# Shaping a minibinder for a bacterial DUF5615 protein

The target is a bacterial DUF5615 domain-containing protein.

Target sequence: MKIKLDENLPVSLAVALRQLGHDTDTVADENLCGCPDDAVWQGAQGEGRFLVTQDLDFSDARRFTPGTHAGILLLRLKEPGMTALEGHVLRLFRNEPVETWSGRLVIATDLKLRLR

Starting binder: SSDWDGNELEDEELFLREIFIEIMLDRLREFIRRNIERGRSREEIEREIREFFERMREEFRIMRRLFRSGRIIFLLQ

Predicted complex (target, then binder):
């Protein structure tokens, strides 16, 4: 699939996603670091790219309406490091049917719930 | 609503509420941080916090609807 990685995601994640066969761009590679969310969004939409981000602003379904875009993976992980973040994302892309995520908002969280 | 198995629906609703509360709290923390960085007055921040909570009630209704239609997916790590 075509992917855009938002800023502050590790460059090694982009390399790994490319090795899995995904056409992956990053905000860092396009020298867009520090740009407003609108610039990142317009870049992803203009190329029909699935956006991977940690920015909660993209959870606003009124601004970023599922069904009108190429899809969003929003990462809300409380783990402290880039290595853990990369590991989680790669596990998702290896094990989940990510090609079905087009047009959807996918929220990945490590919220520990007591289901009892 | 139907007299469907209410316990399974309650569990799903509790799950969605817990995730939404975490998202809401993260948004609130970031909202406050941005307003402090902009040098806004205490009164301005308090007013915008009240508006924030009013908006979050509507956001939950939207998120719930989209979740039930499969347009939002939650993945537990």
């Amino acid at each position: 699939m075509k992917i855009k990685l938002d800023e502050n995601l590790p460059v090694s994640l982009a390399v790994a996603l490319r090795q899995l066969g995904h056409d992956t761009d990053t905000v860092a590679d396009e020298n867009l670091c520090g740009c407003p969310d609108d610039a990142v969004w317009q870049g992803a939409q203009g190329e029909g790219r699935f956006l991977v981000t940690q920015d909660l602003d993209f959870s606003d379904a009124r601004r970023f309406t599922p069904g009108t875009h190429a899809g969003i993976l929003l990462l809300r992980l409380k783990e402290p490091g880039m290595t853990a973040l990369e590991g989680h994302v790669l596990r998702l892309f290896r094990n989940e049917p990510v090609e079905t995520w087009s047009g959807r908002l996918v929220i990945a969280t490590d919220l520990k719930l007591r289901l009892r | 609503s139907s007299d469907w198995d209410g316990n399974e629906l309650e569990d799903e609703e509790l799950f969605l509420r817990e995730i939404f509360i975490e998202i809401m709290l993260d948004r609130l923390r970031e909202f406050i941080r941005r307003n402090i960085e902009r040098g806004r007055s205490r009164e301005e921040i308090e007013r915008e916090i009240r508006e924030f909570f009013e908006r979050m009630r509507e956001e939950f209704r939207i998120m719930r609807r989209l979740f039930r239609s499969g347009r939002i997916i939650f993945l537990l790590q």

All structures and binding outcomes here are computed, not measured.

## The binder's strand and its flanking loops

Problem: The starting binder is our template. Its Phe15 rests on target Leu113, its Gly70 backbone hydrogen-bonds to target Arg104, and its Ile72 lies against target Leu105. What happens to affinity with the substitutions Phe15Asn, Gly70Thr and Ile72Arg?

Solution: Predicted affinity falls sharply, and no reliable complex emerges. Losing two hydrophobic side chains or glycine's flexibility could explain it, but the effects cannot be separated.

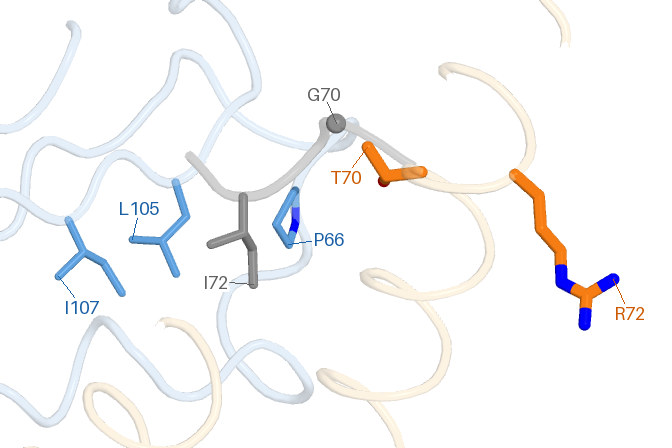
Ile72Arg and Gly70Thr, overlaid on the template's pose near target Pro66, Leu105 and Ile107, with old side chains gray, new ones orange and target residues blue. The close-ups each come from a single predicted structure, whose polar contacts are dashed; the text counts only contacts that most of the models share.

Problem: Binder Gln77 touches target Leu77, Thr109 and Asp110 and hydrogen-bonds to target Arg91. Is Gln77Met expected to enhance or reduce affinity?

Solution: It is expected to do neither, so the template stays. Methionine keeps a backbone bond to target Thr109 and reaches target Leu75, His88, Leu92 and Ala108, perhaps offsetting the lost Arg91 bond.

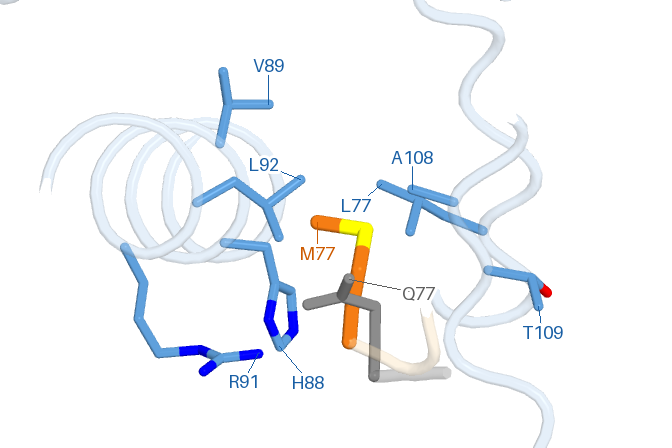
Gln77Met among target Leu77, His88, Arg91, Leu92 and Thr109.

Problem: Binder Leu76, just past the strand, grazes target Thr109 and Leu111. Would Leu76Phe leave binding unaffected?

Solution: Yes, predicted binding is essentially unaffected, and leucine stays. The ring only brushes those residues and target Leu113, so its bulk seems to add little.

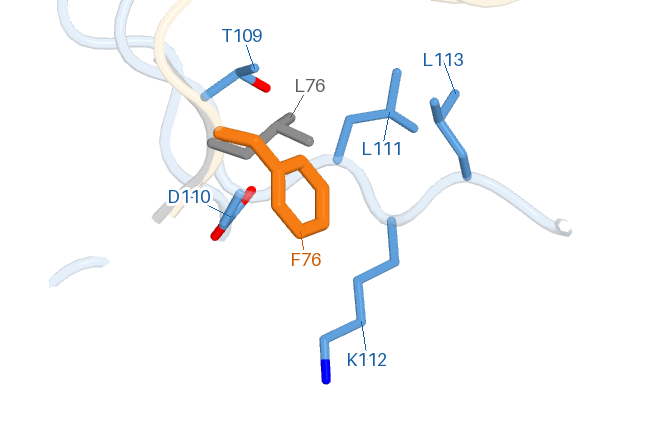
Leu76Phe beside target Thr109, Leu111 and Leu113.

Problem: Arg34, on the binder's first helix, has no lasting target contact. How should the Arg34Gln mutant rank against the template?

Solution: Level in predicted binding, and it is not kept. Glutamine makes no lasting contact either, suggesting that this position lies outside the interface.

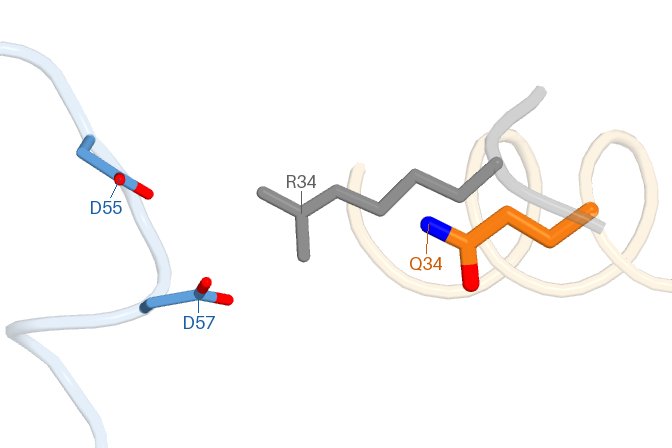
Arg34Gln with target Asp55 and Asp57.

Problem: Binder Leu76 still only skims target Thr109 and Leu111. Would Leu76Pro disrupt binding?

Solution: No, it enhances predicted binding and enters the template. Proline settles against target Leu113, while binder Gln77 gains a backbone hydrogen bond to target Leu111. Proline's ring restricts the backbone, which may hold the tail in a shape suited to pairing.

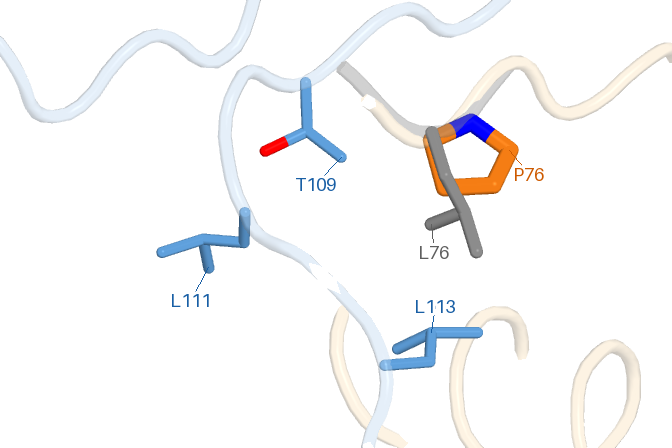
Leu76Pro beside target Thr109, Leu111 and Leu113.

## The helices and the neighboring strand

Problem: Glu59, on the binder's second helix, lightly touches target Ser59, Asp60 and Arg62. What happens to affinity with Glu59Asn?

Solution: Predicted affinity rises, and this mutant becomes the template. Asparagine hydrogen-bonds to the backbone of target Ser59 and Ala61 and leans on target Asp60. Elsewhere, binder Asp26 gains a salt bridge to target Arg76. A neutral amide probably suits this spot because it can bond to backbone without placing negative charge beside an aspartate.

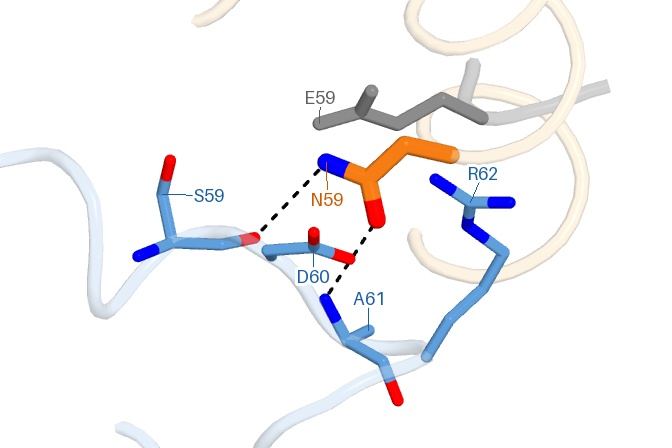
Glu59Asn with target Ser59, Asp60, Ala61 and Arg62.

Problem: Next door, binder Glu58 forms a salt bridge with target Arg62. Is Glu58Pro expected to enhance or reduce affinity?

Solution: It is expected to reduce it, so glutamate stays. Proline makes no stable target contact. The missing salt bridge may be responsible, as may strain in the helix, since proline lacks a backbone amide hydrogen.

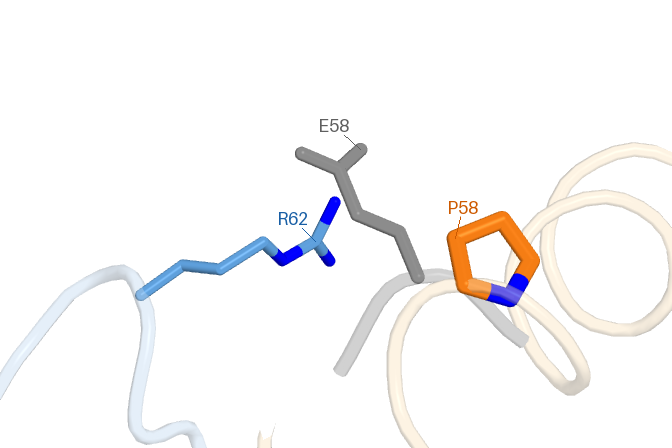
Glu58Pro beside target Arg62.

Problem: Phe74, on the binder's strand, sits against target Ile107. Is it true that Phe74Asn would leave binding unaffected?

Solution: No, predicted binding drops steeply, with no credible bound arrangement, and the mutant is discarded. A small polar amide probably cannot replace the ring's hydrophobic packing, which may also support the binder's fold.

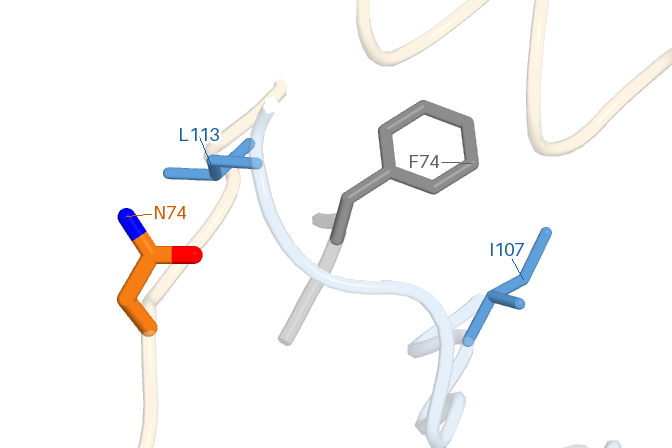
Phe74Asn, overlaid on the template's pose near target Ile107 and Leu113.

Problem: Trp4, in the binder's opening loop, makes no persistent target contact. Where should Trp4Tyr rank?

Solution: Level with the template in modelled binding, so it is not adopted. Tyrosine also fails to engage the target, which likely explains the indifference.

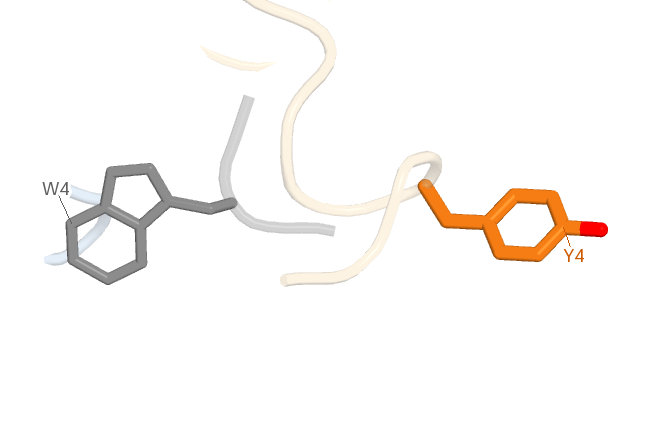
Trp4Tyr, with the template overlaid on the new pose and no target residue close enough to draw.

Problem: Glu18, on the binder's first helix, touches target Leu111 and forms a salt bridge with target Arg114. Would Glu18Asn disrupt binding?

Solution: Yes, predicted binding is badly disrupted, and the template stands. Asparagine loses both contacts, and binder Ile19 and Glu22 lose packing against target Thr109 and Arg76, respectively. Glutamate's reach and charge may help seat this helix.

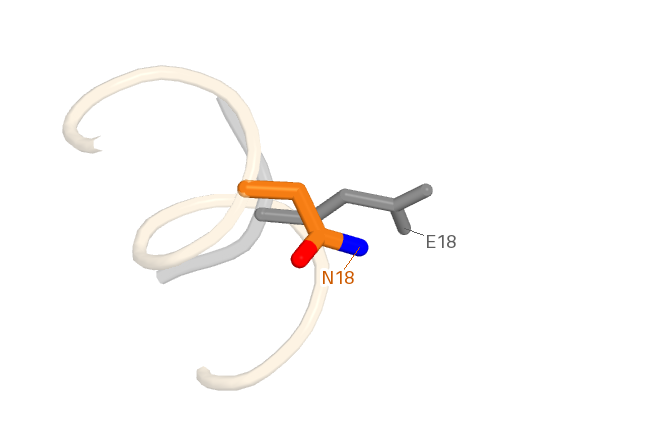
Glu18Asn, with the template overlaid on the new pose and no target residue within drawing range.

## Across the charged and hydrophobic patches

Problem: Binder Arg27 touches target Leu56 and pairs with the charge of target Asp57. Binder Arg71 rests on target Pro66, and binder Ile72 on target Leu105. What happens to affinity with Arg27Ser, Arg71Asn and Ile72Met?

Solution: Computed affinity falls, and none is kept. Serine loses the salt bridge, and asparagine loses the Pro66 contact while retaining a backbone bond to target Leu105. Methionine still meets Leu105. The lost arginine contacts are plausible causes, though neither is tested alone.

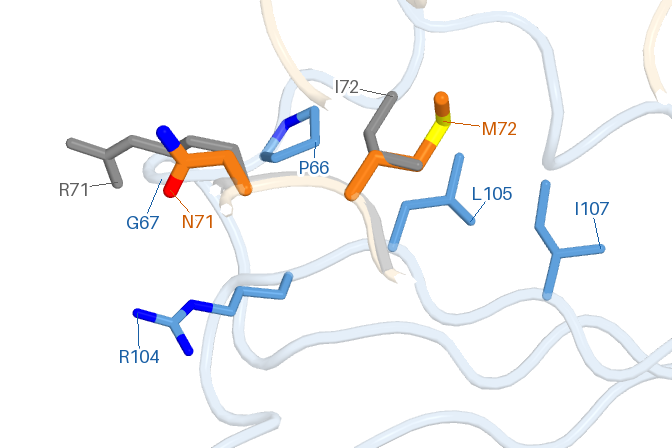
Arg71Asn and Ile72Met near target Pro66, Arg104 and Leu105.

Problem: Binder Arg27 bridges to target Asp57, binder Asn59 bonds to the backbone of target Ser59 and Ala61, and binder Gly70 bonds to target Arg104. Are Arg27Tyr, Asn59Tyr and Gly70Trp together expected to enhance or reduce affinity?

Solution: They are expected to reduce it greatly, so the template stays. No dependable complex is found. Three bulky aromatics may crowd sites that relied on polar bonds, but the blame cannot be divided.

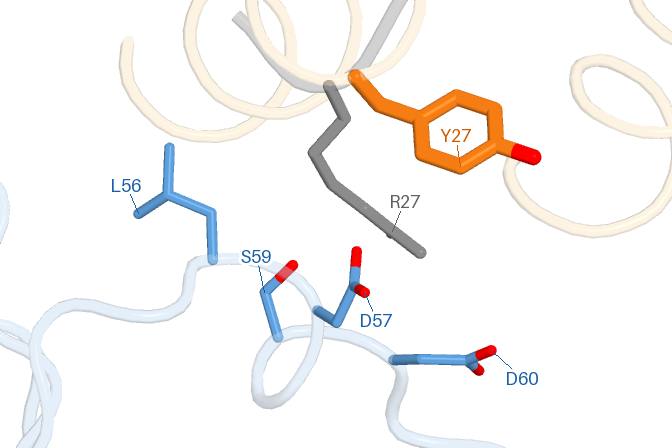
Arg27Tyr, overlaid on the template's pose near target Leu56, Asp57, Ser59 and Asp60.

Problem: Binder Glu18 and Glu22 form salt bridges with target Arg114 and Arg76, respectively, while binder Leu75 nestles among target Leu92, Trp101 and Val106. Would Glu18Val, Glu22His and Leu75Val leave binding unaffected?

Solution: No, predicted binding plunges, and the mutant is dropped. It has no trustworthy placement on the target. Removing two acids that face arginines is a likely cause, consistent with Glu18Asn, although the shorter valine at position 75 may contribute.

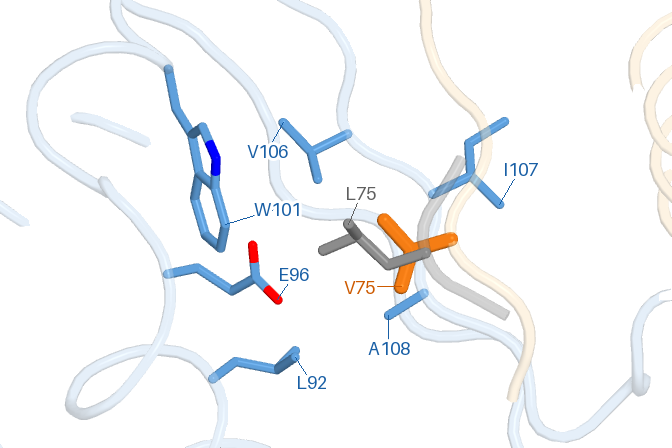
Leu75Val, overlaid on the template's pose near target Leu92, Trp101 and Val106.

Problem: Binder Glu22 pairs with target Arg76, binder Leu66 touches target Pro66, and binder Ile73 lies across target Arg104 and Val106. How should a mutant with Glu22Asp, Leu66Ala and Ile73Lys rank?

Solution: Above the template in predicted binding, and all three carry forward. Aspartate forms salt bridges with both target Arg76 and Arg114, and its backbone hydrogen-bonds to Arg76. Alanine still touches target Pro66. Lysine preserves the backbone bonds to target Leu105 and Ile107, though its charge sits near target Arg104. The added salt bridge may outweigh that repulsion, but no single substitution can claim the gain.

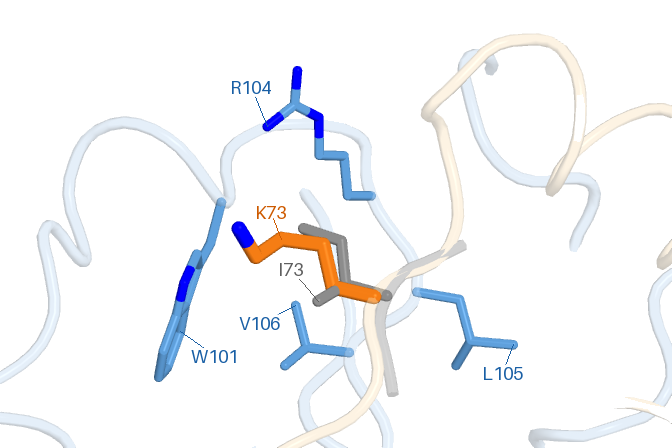
Ile73Lys with target Trp101, Arg104, Leu105 and Val106.

## Side chains along the paired strand

Problem: Binder Asp22 engages target Arg76 and Arg114, binder Glu58 touches target Arg62, and binder Leu75 contacts target Leu92, Glu96, Trp101 and Val106. Would Asp22Glu, Glu58Leu and Leu75Asp disrupt binding?

Solution: Yes, severely in the prediction, which yields no convincing complex, so the template stands. Earlier templates tolerate Glu22, which points toward the other substitutions. Placing aspartate in a largely hydrophobic pocket near target Glu96 looks especially costly, though this remains an inference.

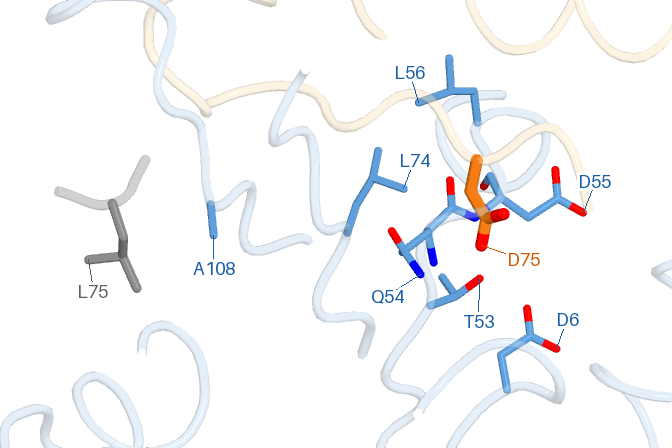
Leu75Asp, overlaid on the template's pose, with target residues including Asp55, Leu56, Leu74 and Ala108.

Problem: Binder Ile72 rests against target Pro66 and Leu105. What happens to affinity with Ile72Val?

Solution: Predicted affinity holds steady, and isoleucine stays. Valine keeps both contacts while others shift around the interface, suggesting that a slightly smaller branched side chain suffices.

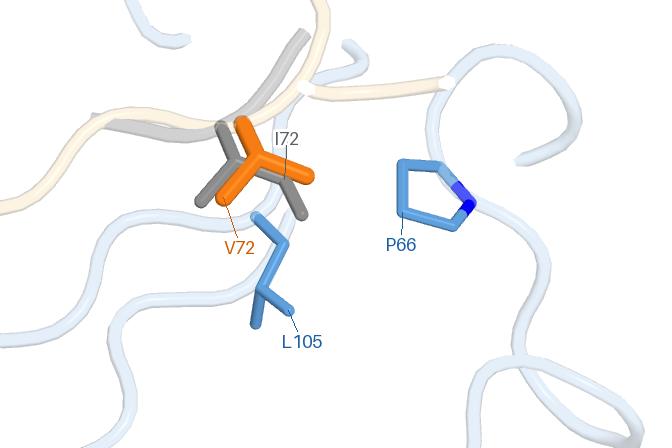
Ile72Val beside target Pro66 and Leu105.

Problem: Binder Leu75 occupies the pocket formed by target Leu92, Glu96, Trp101 and Val106. Is Leu75Ile expected to enhance or reduce affinity?

Solution: Neither is expected, and leucine stays. Isoleucine trades target Glu96 for Ala108 and keeps the backbone bonds to target Ile107 and Thr109. Similar size and hydrophobicity probably make the two interchangeable.

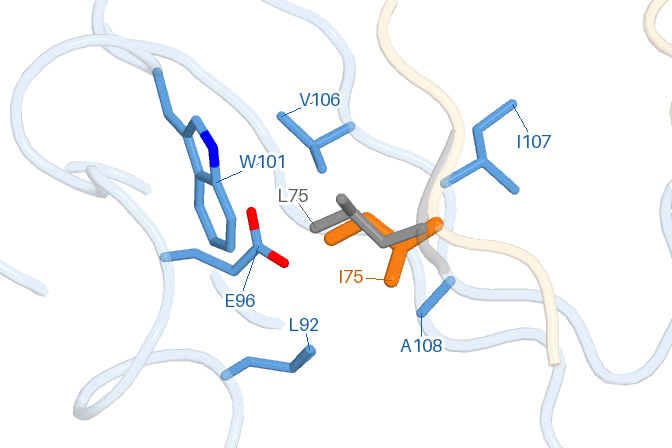
Leu75Ile among target Leu92, Glu96, Trp101, Val106 and Ala108.

## The whole interface

The best design carries Glu22Asp, Glu59Asn, Leu66Ala, Ile73Lys and Leu76Pro, and its predicted binding is far better than the starting binder's.

Final binder: SSDWDGNELEDEELFLREIFIDIMLDRLREFIRRNIERGRSREEIEREIREFFERMRENFRIMRRAFRSGRIKFLPQ

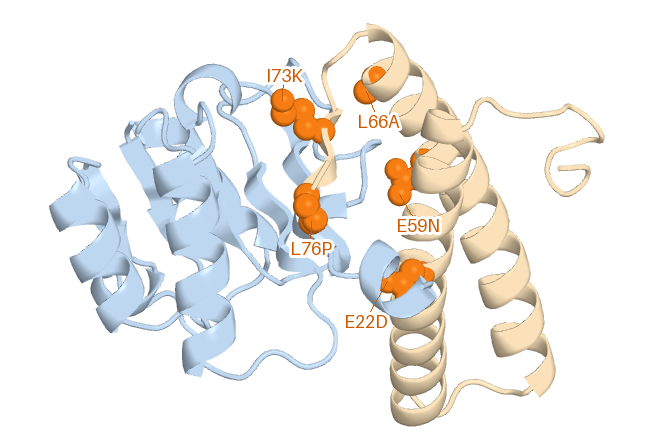
The final complex, with the target pale blue, the binder pale orange and side chains that differ from the start as orange spheres.

The predictions favor a binder whose residues 71 to 75 pair backbone to backbone with target Leu105, Ile107 and Thr109. Hydrophobic side chains accompany that pairing: isoleucine or valine at binder position 72, phenylalanine at 74, and leucine or isoleucine at 75. Proline is preferred at 76, although its contact with target Leu113 does not persist in the final model.

On the binder's first helix, Phe15, Ile19 and Ile23 supply hydrophobic packing. The favored charges complement the target, with binder Asp22 and Asp26 facing target Arg76 and binder Arg27 facing target Asp57. Glutamate is strongly preferred to asparagine at binder position 18, though it too lacks a steady contact in the final model. On the second helix, the predictions favor neutral Asn59 beside target Asp60.

They disfavor proline at binder position 58 and asparagine at 74. More tentatively, because these substitutions appear only in combinations, they argue against charges at binder positions 72 and 75 and against replacing binder Arg27 or Gly70.